# Shaping a minibinder for an antibiotic biosynthesis monooxygenase

The target is an antibiotic biosynthesis monooxygenase from unclassified Acidobacteriota.

Target sequence: MLILVVRLTIKAGHENEVIESFRKLQEETRREPGCIMYVVQRGIEDPRHYLIYEQYQNQAALDTHRASAHFIEYATNGFYRVVEERQAELFNPL

Starting binder: SKALEAYMEAVEEAIGSARRVLKRLGEAEGSEEELREIREFRRSVRRVLEALEDLLRELEEERNR

Modelled complex:
Amino acid sequence: MLILVVRLTIKAGHENEVIESFRKLQEETRREPGCIMYVVQRGIEDPRHYLIYEQYQNQAALDTHRASAHFIEYATNGFYRVVEERQAELFNPL
Amino acid sequence: SKALEAYMEAVEEAIGSARRVLKRLGEAEGSEEELREIREFRRSVRRVLEALEDLLRELEEERNR
């Protein structure tokens, strides 16, 4: 099992326009056979901040997610077009 | 810019993932029906990879302005 944490800061003025893209990406990603968990979260004090908590069976499942049509549509051509900052980190469970 | 670098990094990660998927699908074995499905998926991923590579080139040009 791989755990991925992605922290995003959305460009000022675009905070609300990404919500639909995030919701659709979350819905489709949860249908992937290799996705164990996918939760998009918005910062309480700064609505530009988002955190995505993701769990995949293995690296192959994560690679399949990133190469999927819904990832391209909602992430690559969606909210990533208006991201100001990004940090992604992989974890193993203990 | 920081924004452009963040976007390019995400695109580069997707390219790497698509290339690994294509390699894995190229090594797959199975029934004739399974191989047909694998070939269809492989074509889909290749189209995605080409679009990502085009996007990355455009972003690199933007960075160099």

Every structure and outcome here is predicted, and none comes from a measurement.

## Helix 1 and the target's charged residues

Trial 1 makes two swaps, A3K and A6E. In this model, they appear to leave the binder far worse at binding the target. Binder A3 originally grazes target K11, V83 and E84, and A6 rests against target E85, but the variant cannot be placed reliably. Crowding or repulsion between E6 and target E85 may be responsible. The starting sequence remains the working design, on which each new swap is tried.

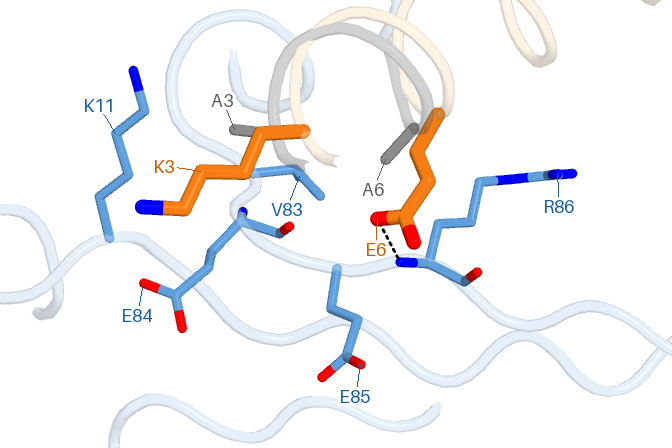
A3K and A6E are shown with target K11, V83, E84, E85 and R86, with old side chains gray, new ones orange and target residues blue. The close-ups each come from a single predicted structure, whose polar contacts are dashed; the text counts only contacts that most of the models share.

Trial 2 tests E13H, with which predicted affinity falls steeply. Binder E13 lies against target R66 and forms salt bridges to both R66 and R86, whereas histidine only brushes them. A mostly neutral ring probably cannot replace a negative charge shared between two arginines, and E13 stays.

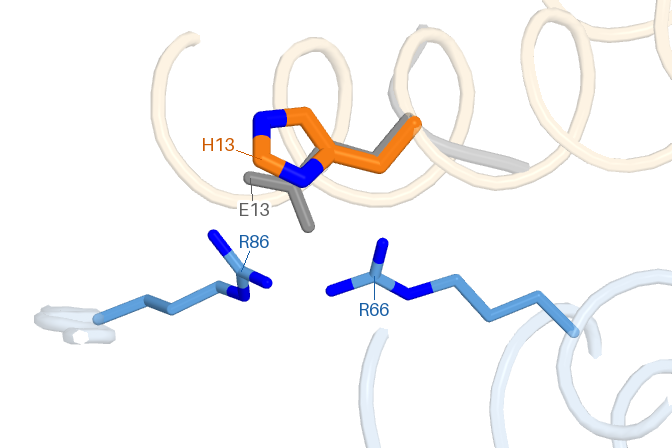
E13H is shown with target R66 and R86.

When you put K2R and M8I into the binder in trial 3, predicted affinity rises. Binder R2 keeps the packing and salt bridge that lysine makes with target E85, and neither residue at position 8 touches the target consistently. These contacts do not explain the gain or single out a swap. Both enter the working design.

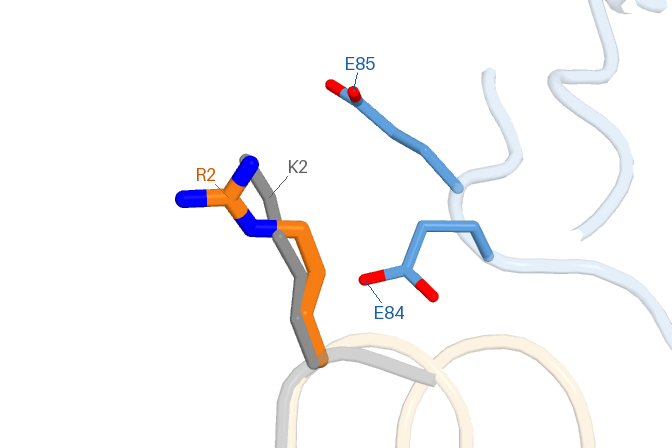
K2R is shown with target E84 and E85.

## The middle of helix 1, beside target R66 and F71

In trial 4, A14L appears to leave the modelled binder far worse at binding the target. Binder A14 lightly touches target R66 and F71, and with leucine no dependable binding arrangement emerges. The space is probably too tight for a bulky side chain, so the swap is dropped.

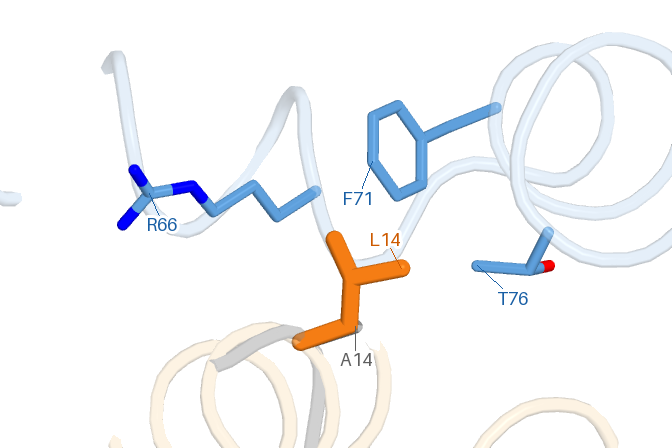
A14L, laid onto the earlier design's pose, is shown with target R66, F71 and T76.

With V11S and A14D in trial 5, computed affinity falls. Binder D14 gains a salt bridge to target R66 and sits against target F71, while S11 loses valine's faint contact with target T76. The cost could come from stripping water off aspartate or from losing the nonpolar valine. Despite the new salt bridge, neither swap is kept.

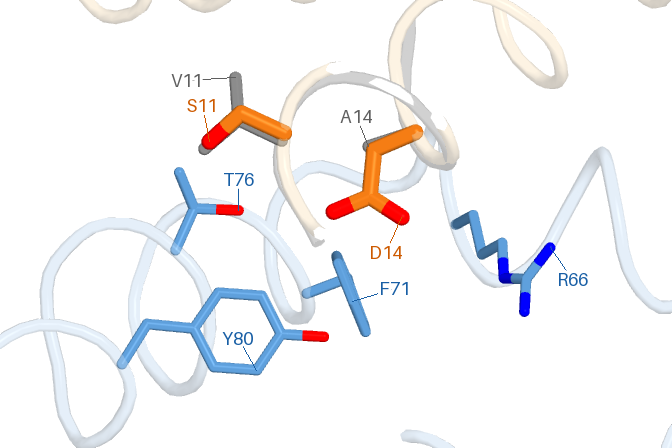
A14D and V11S are shown with target R66, F71, T76 and Y80.

## The start of helix 1 and the target's strand

When you put A3Q into the binder in trial 6, expected affinity falls. In place of alanine's light contacts around target E84, glutamine hydrogen-bonds to the backbone of target R81. Elsewhere, binder L52 loses its packing against target T76, so the longer side chain may shift how the binder sits. A3 stays.

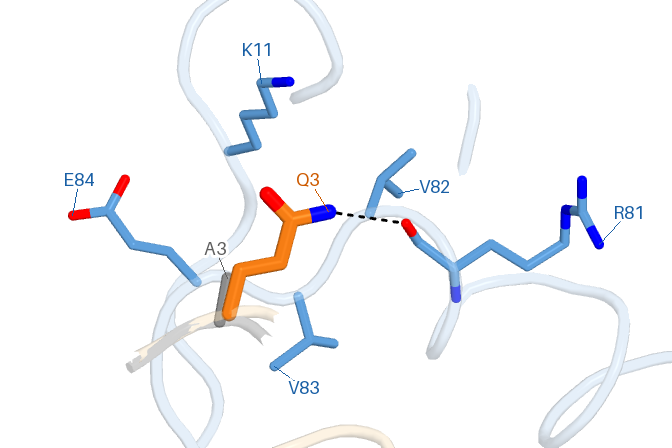
A3Q is shown with target K11, R81, V83 and E84.

Trial 7 makes the reversal R2K, which in this model leaves binding about the same. Either residue leans on target E85 and pairs with its charge. Because I8 is still present, the comparison points to M8I as the likelier source of the gain in trial 3, perhaps through the binder's own packing. The working design retains R2.

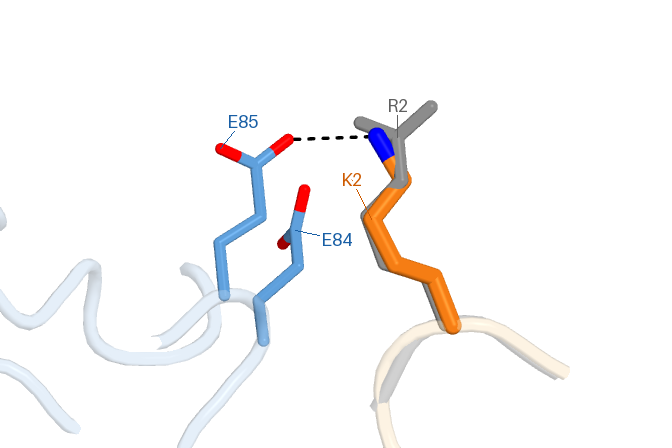
R2K is shown with target E84 and E85.

## Along helix 1, from target D63 back to the strand

With V21Y in trial 8, predicted affinity drops sharply. Binder V21 nestles against target D63, but the tyrosine variant finds no convincing position on the target. The large ring probably does not fit where the compact valine does, and V21 stays.

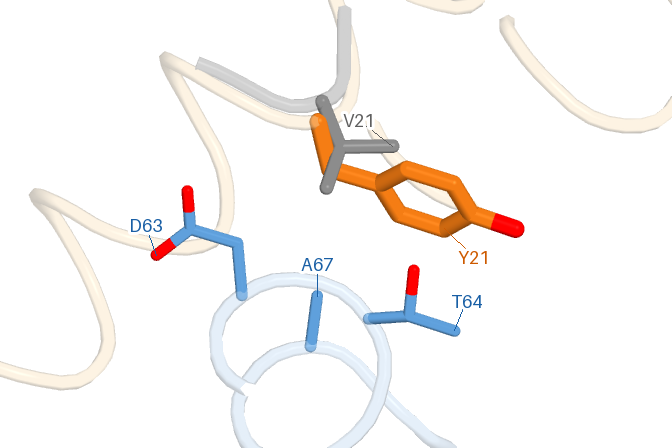
V21Y is shown with target D63, T64 and A67.

When you introduce R24A in trial 9, computed affinity holds. Alanine gives up arginine's contact with target A60 and its salt bridge to target D63, while binder E13 gains packing against target R66. The lost bridge may be dispensable because binder R20 also pairs with target D63. With no gain, the swap is not adopted.

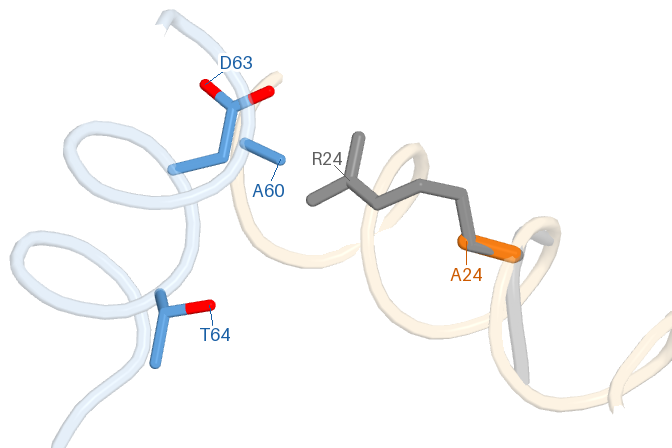
R24A is shown with target A60, D63 and T64.

Trial 10 tests A14S, and in this model the binder appears better at binding the target. Where alanine only skims target R66 and F71, serine forms a hydrogen bond to the backbone of R66, although binder L52 loses its packing against target T76. Set beside leucine and aspartate, serine seems to succeed by adding a polar contact with little bulk and no charge. S14 joins the working design.

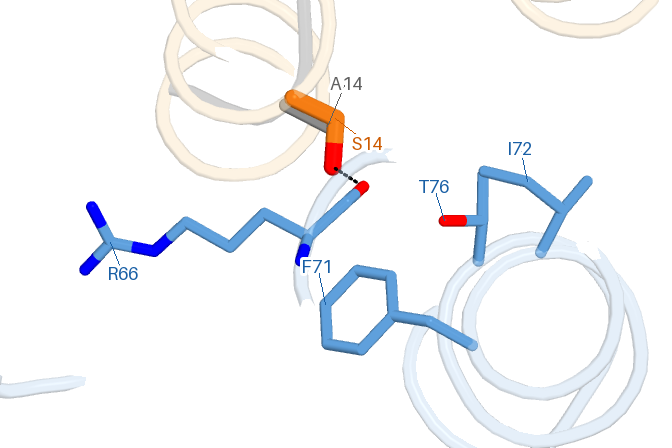
A14S is shown with target R66, F71, I72 and T76.

With A3G in trial 11, predicted affinity stays about where it was. Binder A3 rests against target E84 at this stage, and glycine instead makes a hydrogen bond between its own backbone and that of E84. Taken with the lysine and glutamine variants, this suggests that a small residue lets the two backbones approach. Alanine is retained.

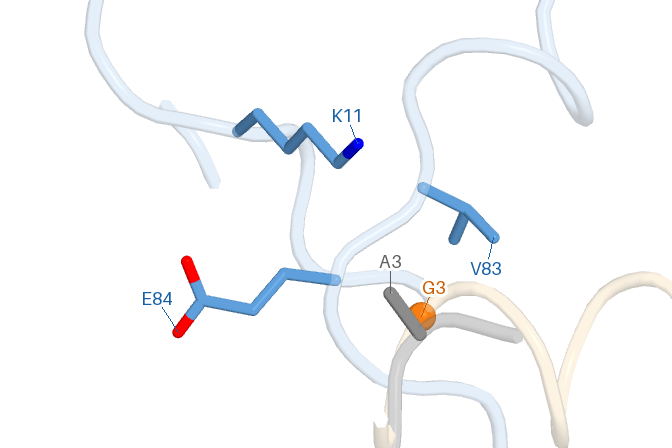
A3G is shown with target K11, V83 and E84.

## Helix 2 and the loop around target S68

When you put V48R into the binder in trial 12, expected affinity rises. Binder V48 contacts target A67 and I72. Arginine keeps the I72 contact, extends across target S68 and A69, and hydrogen-bonds to the backbone of A67. Its long stem plausibly supplies packing, while its positive tip suits the exposed carbonyl oxygens typical of a helix end. R48 is carried forward.

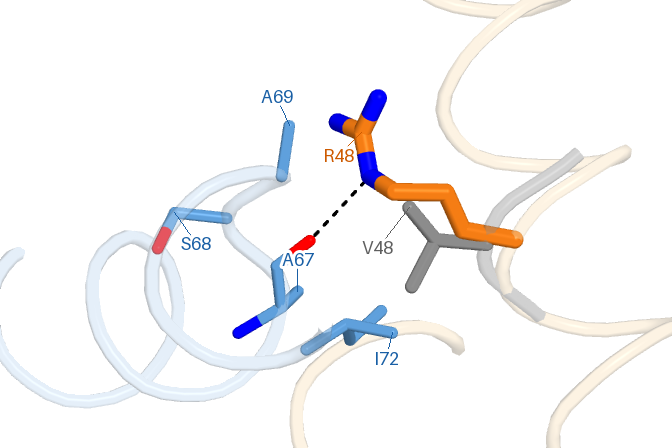
V48R is shown with target A67, S68, A69 and I72.

## Helix 1 and the target's acidic residues

Trial 13 combines R2M and A18E, which appear to leave the modelled binder far worse at binding. Methionine loses the salt bridges that binder R2 now makes with target E84 and E85, and scarcely reaches either. Binder E18 presses against target A67, which alanine only grazes, and binder R48 loses its packing against target I72. Lost charge pairing and crowding are both plausible causes, and neither swap is kept.

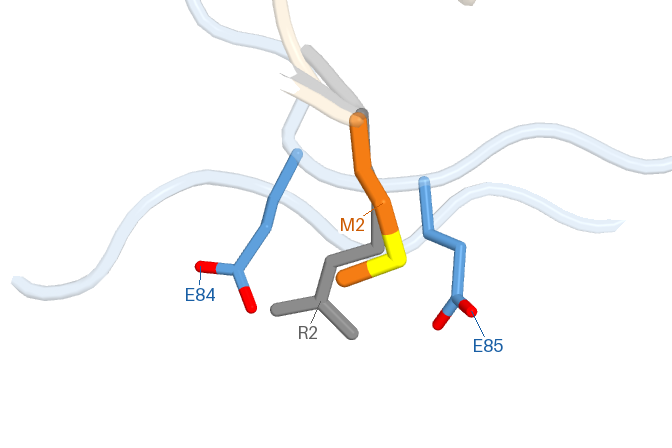
R2M is shown with target E84 and E85.

With R20Y and V21L in trial 14, computed affinity falls. Binder R20 and V21 both lie against target D63, and R20 also forms a salt bridge to it. Tyrosine keeps only a glancing contact there, while leucine brushes target T64 and A67 instead. A looser hold on D63 probably matters, but the swaps cannot be judged separately. Both are discarded.

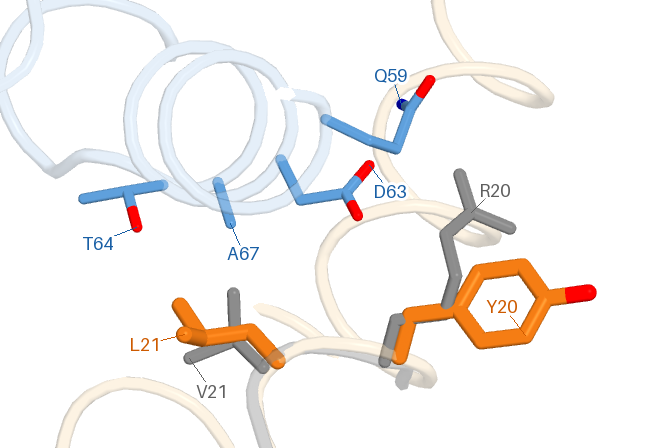
R20Y and V21L are shown with target Q59, D63, T64 and A67.

## Both helices against the target's stretch from A67 to R81

When you introduce L55Q in trial 15, predicted affinity falls steeply. Binder L55 has only marginal contact with target T76 and N77. Glutamine adds a hydrogen bond to N77, and binder Y7 gains packing against T76, so the contacts do not account for the loss. Leucine may help hold the binder's helices together, and it stays.

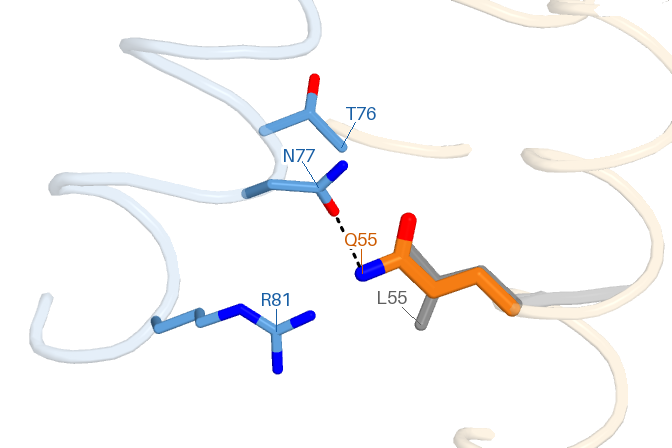
L55Q is shown with target T76, N77 and R81.

Trial 16 tests A18E alone, and in this model binding appears far worse. Glutamate again turns a light touch on target A67 into close packing, and this time binder R48 loses its packing against target S68. A larger, charged residue may disturb the neighbouring R48 contacts. The swap is rejected. It could by itself account for trial 13, which leaves the effect of R2M unknown.

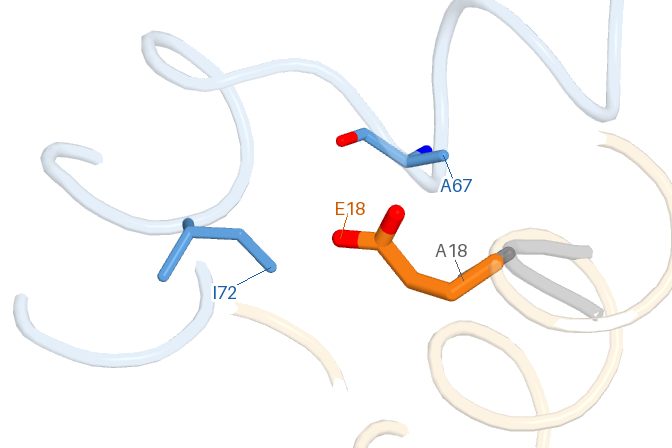
A18E is shown with target A67 and I72.

With Y7S in trial 17, expected affinity drops sharply. Binder Y7 hydrogen-bonds to the backbone of target T76 and lies against target Y80 and R81, whereas serine hardly reaches Y80. Binder V11 gains packing against T76, but A3 loses the backbone hydrogen bond it now makes with target E84, and R48 its packing against target S68. A hydroxyl seems insufficient without the ring's reach and surface, so Y7 stays.

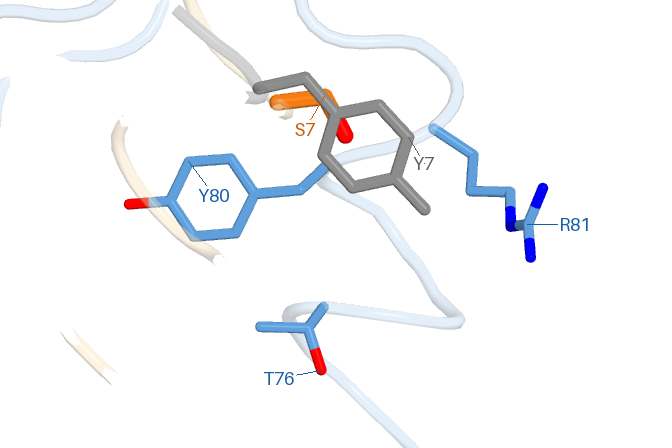
Y7S is shown with target T76, Y80 and R81.

## Target D63 and the binder's surface beyond the interface

When you put R20N into the binder in trial 18, computed affinity holds. Asparagine still sits against target D63 and replaces the salt bridge with a hydrogen bond. A polar contact, which the earlier tyrosine does not supply, seems to be enough here. The working design keeps R20.

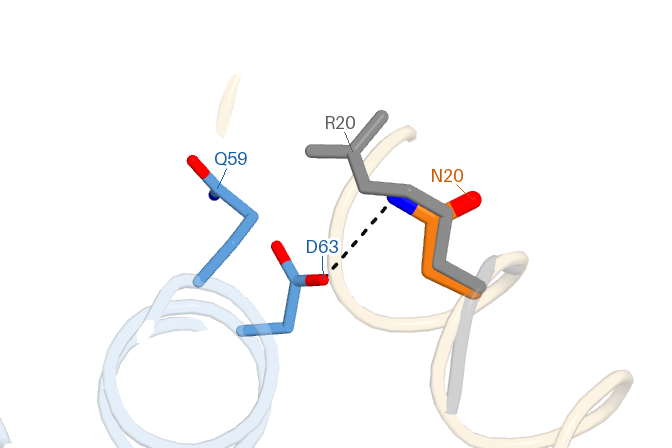
R20N is shown with target Q59 and D63.

In trial 19, E50R appears to leave the modelled binder no better or worse at binding. Neither side chain at this helix 2 position makes lasting contact with the target, which probably explains why reversing the charge matters so little. E50 stays.

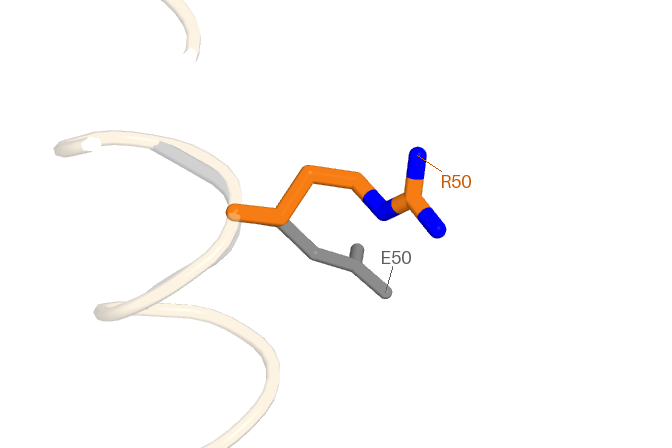
E50R is shown with no target residue close enough to draw.

## The whole interface

The best design is the one from trial 12, carrying K2R, M8I, A14S and V48R. It is predicted to bind far better than the starting binder, and its interface is modelled with confidence.

Final binder: SRALEAYIEAVEESIGSARRVLKRLGEAEGSEEELREIREFRRSVRRRLEALEDLLRELEEERNR

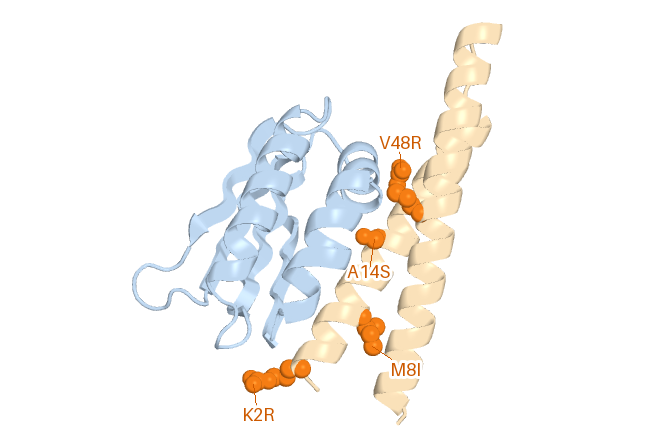
The final complex is shown with the target pale blue, the binder pale orange and the side chains that differ from the start as orange spheres.

For this target, the predictions favor a binder with tyrosine at position 7, against target T76, Y80 and R81, and glutamate at 13, between target R66 and R86. They also reward two hydrogen bonds to the target's backbone: a small serine at 14 reaching R66, and a long arginine at 48 reaching A67 while covering S68, A69 and I72. Isoleucine at binder position 8 and leucine at 55 seem worth keeping, although target contacts do not explain their value.

Other binder positions allow some choice. Position 2 accepts lysine or arginine opposite target E85, position 3 accepts alanine or glycine, and position 20 accepts arginine or asparagine opposite target D63. Binder R24 appears dispensable when R20 is present.

The predictions disfavor glutamine at binder positions 3 and 55, leucine at 14, glutamate at 18 and tyrosine at 21. Where helix 1 runs close to the target, they favor compact side chains, and an added hydrogen bond or salt bridge does not by itself guarantee a better design.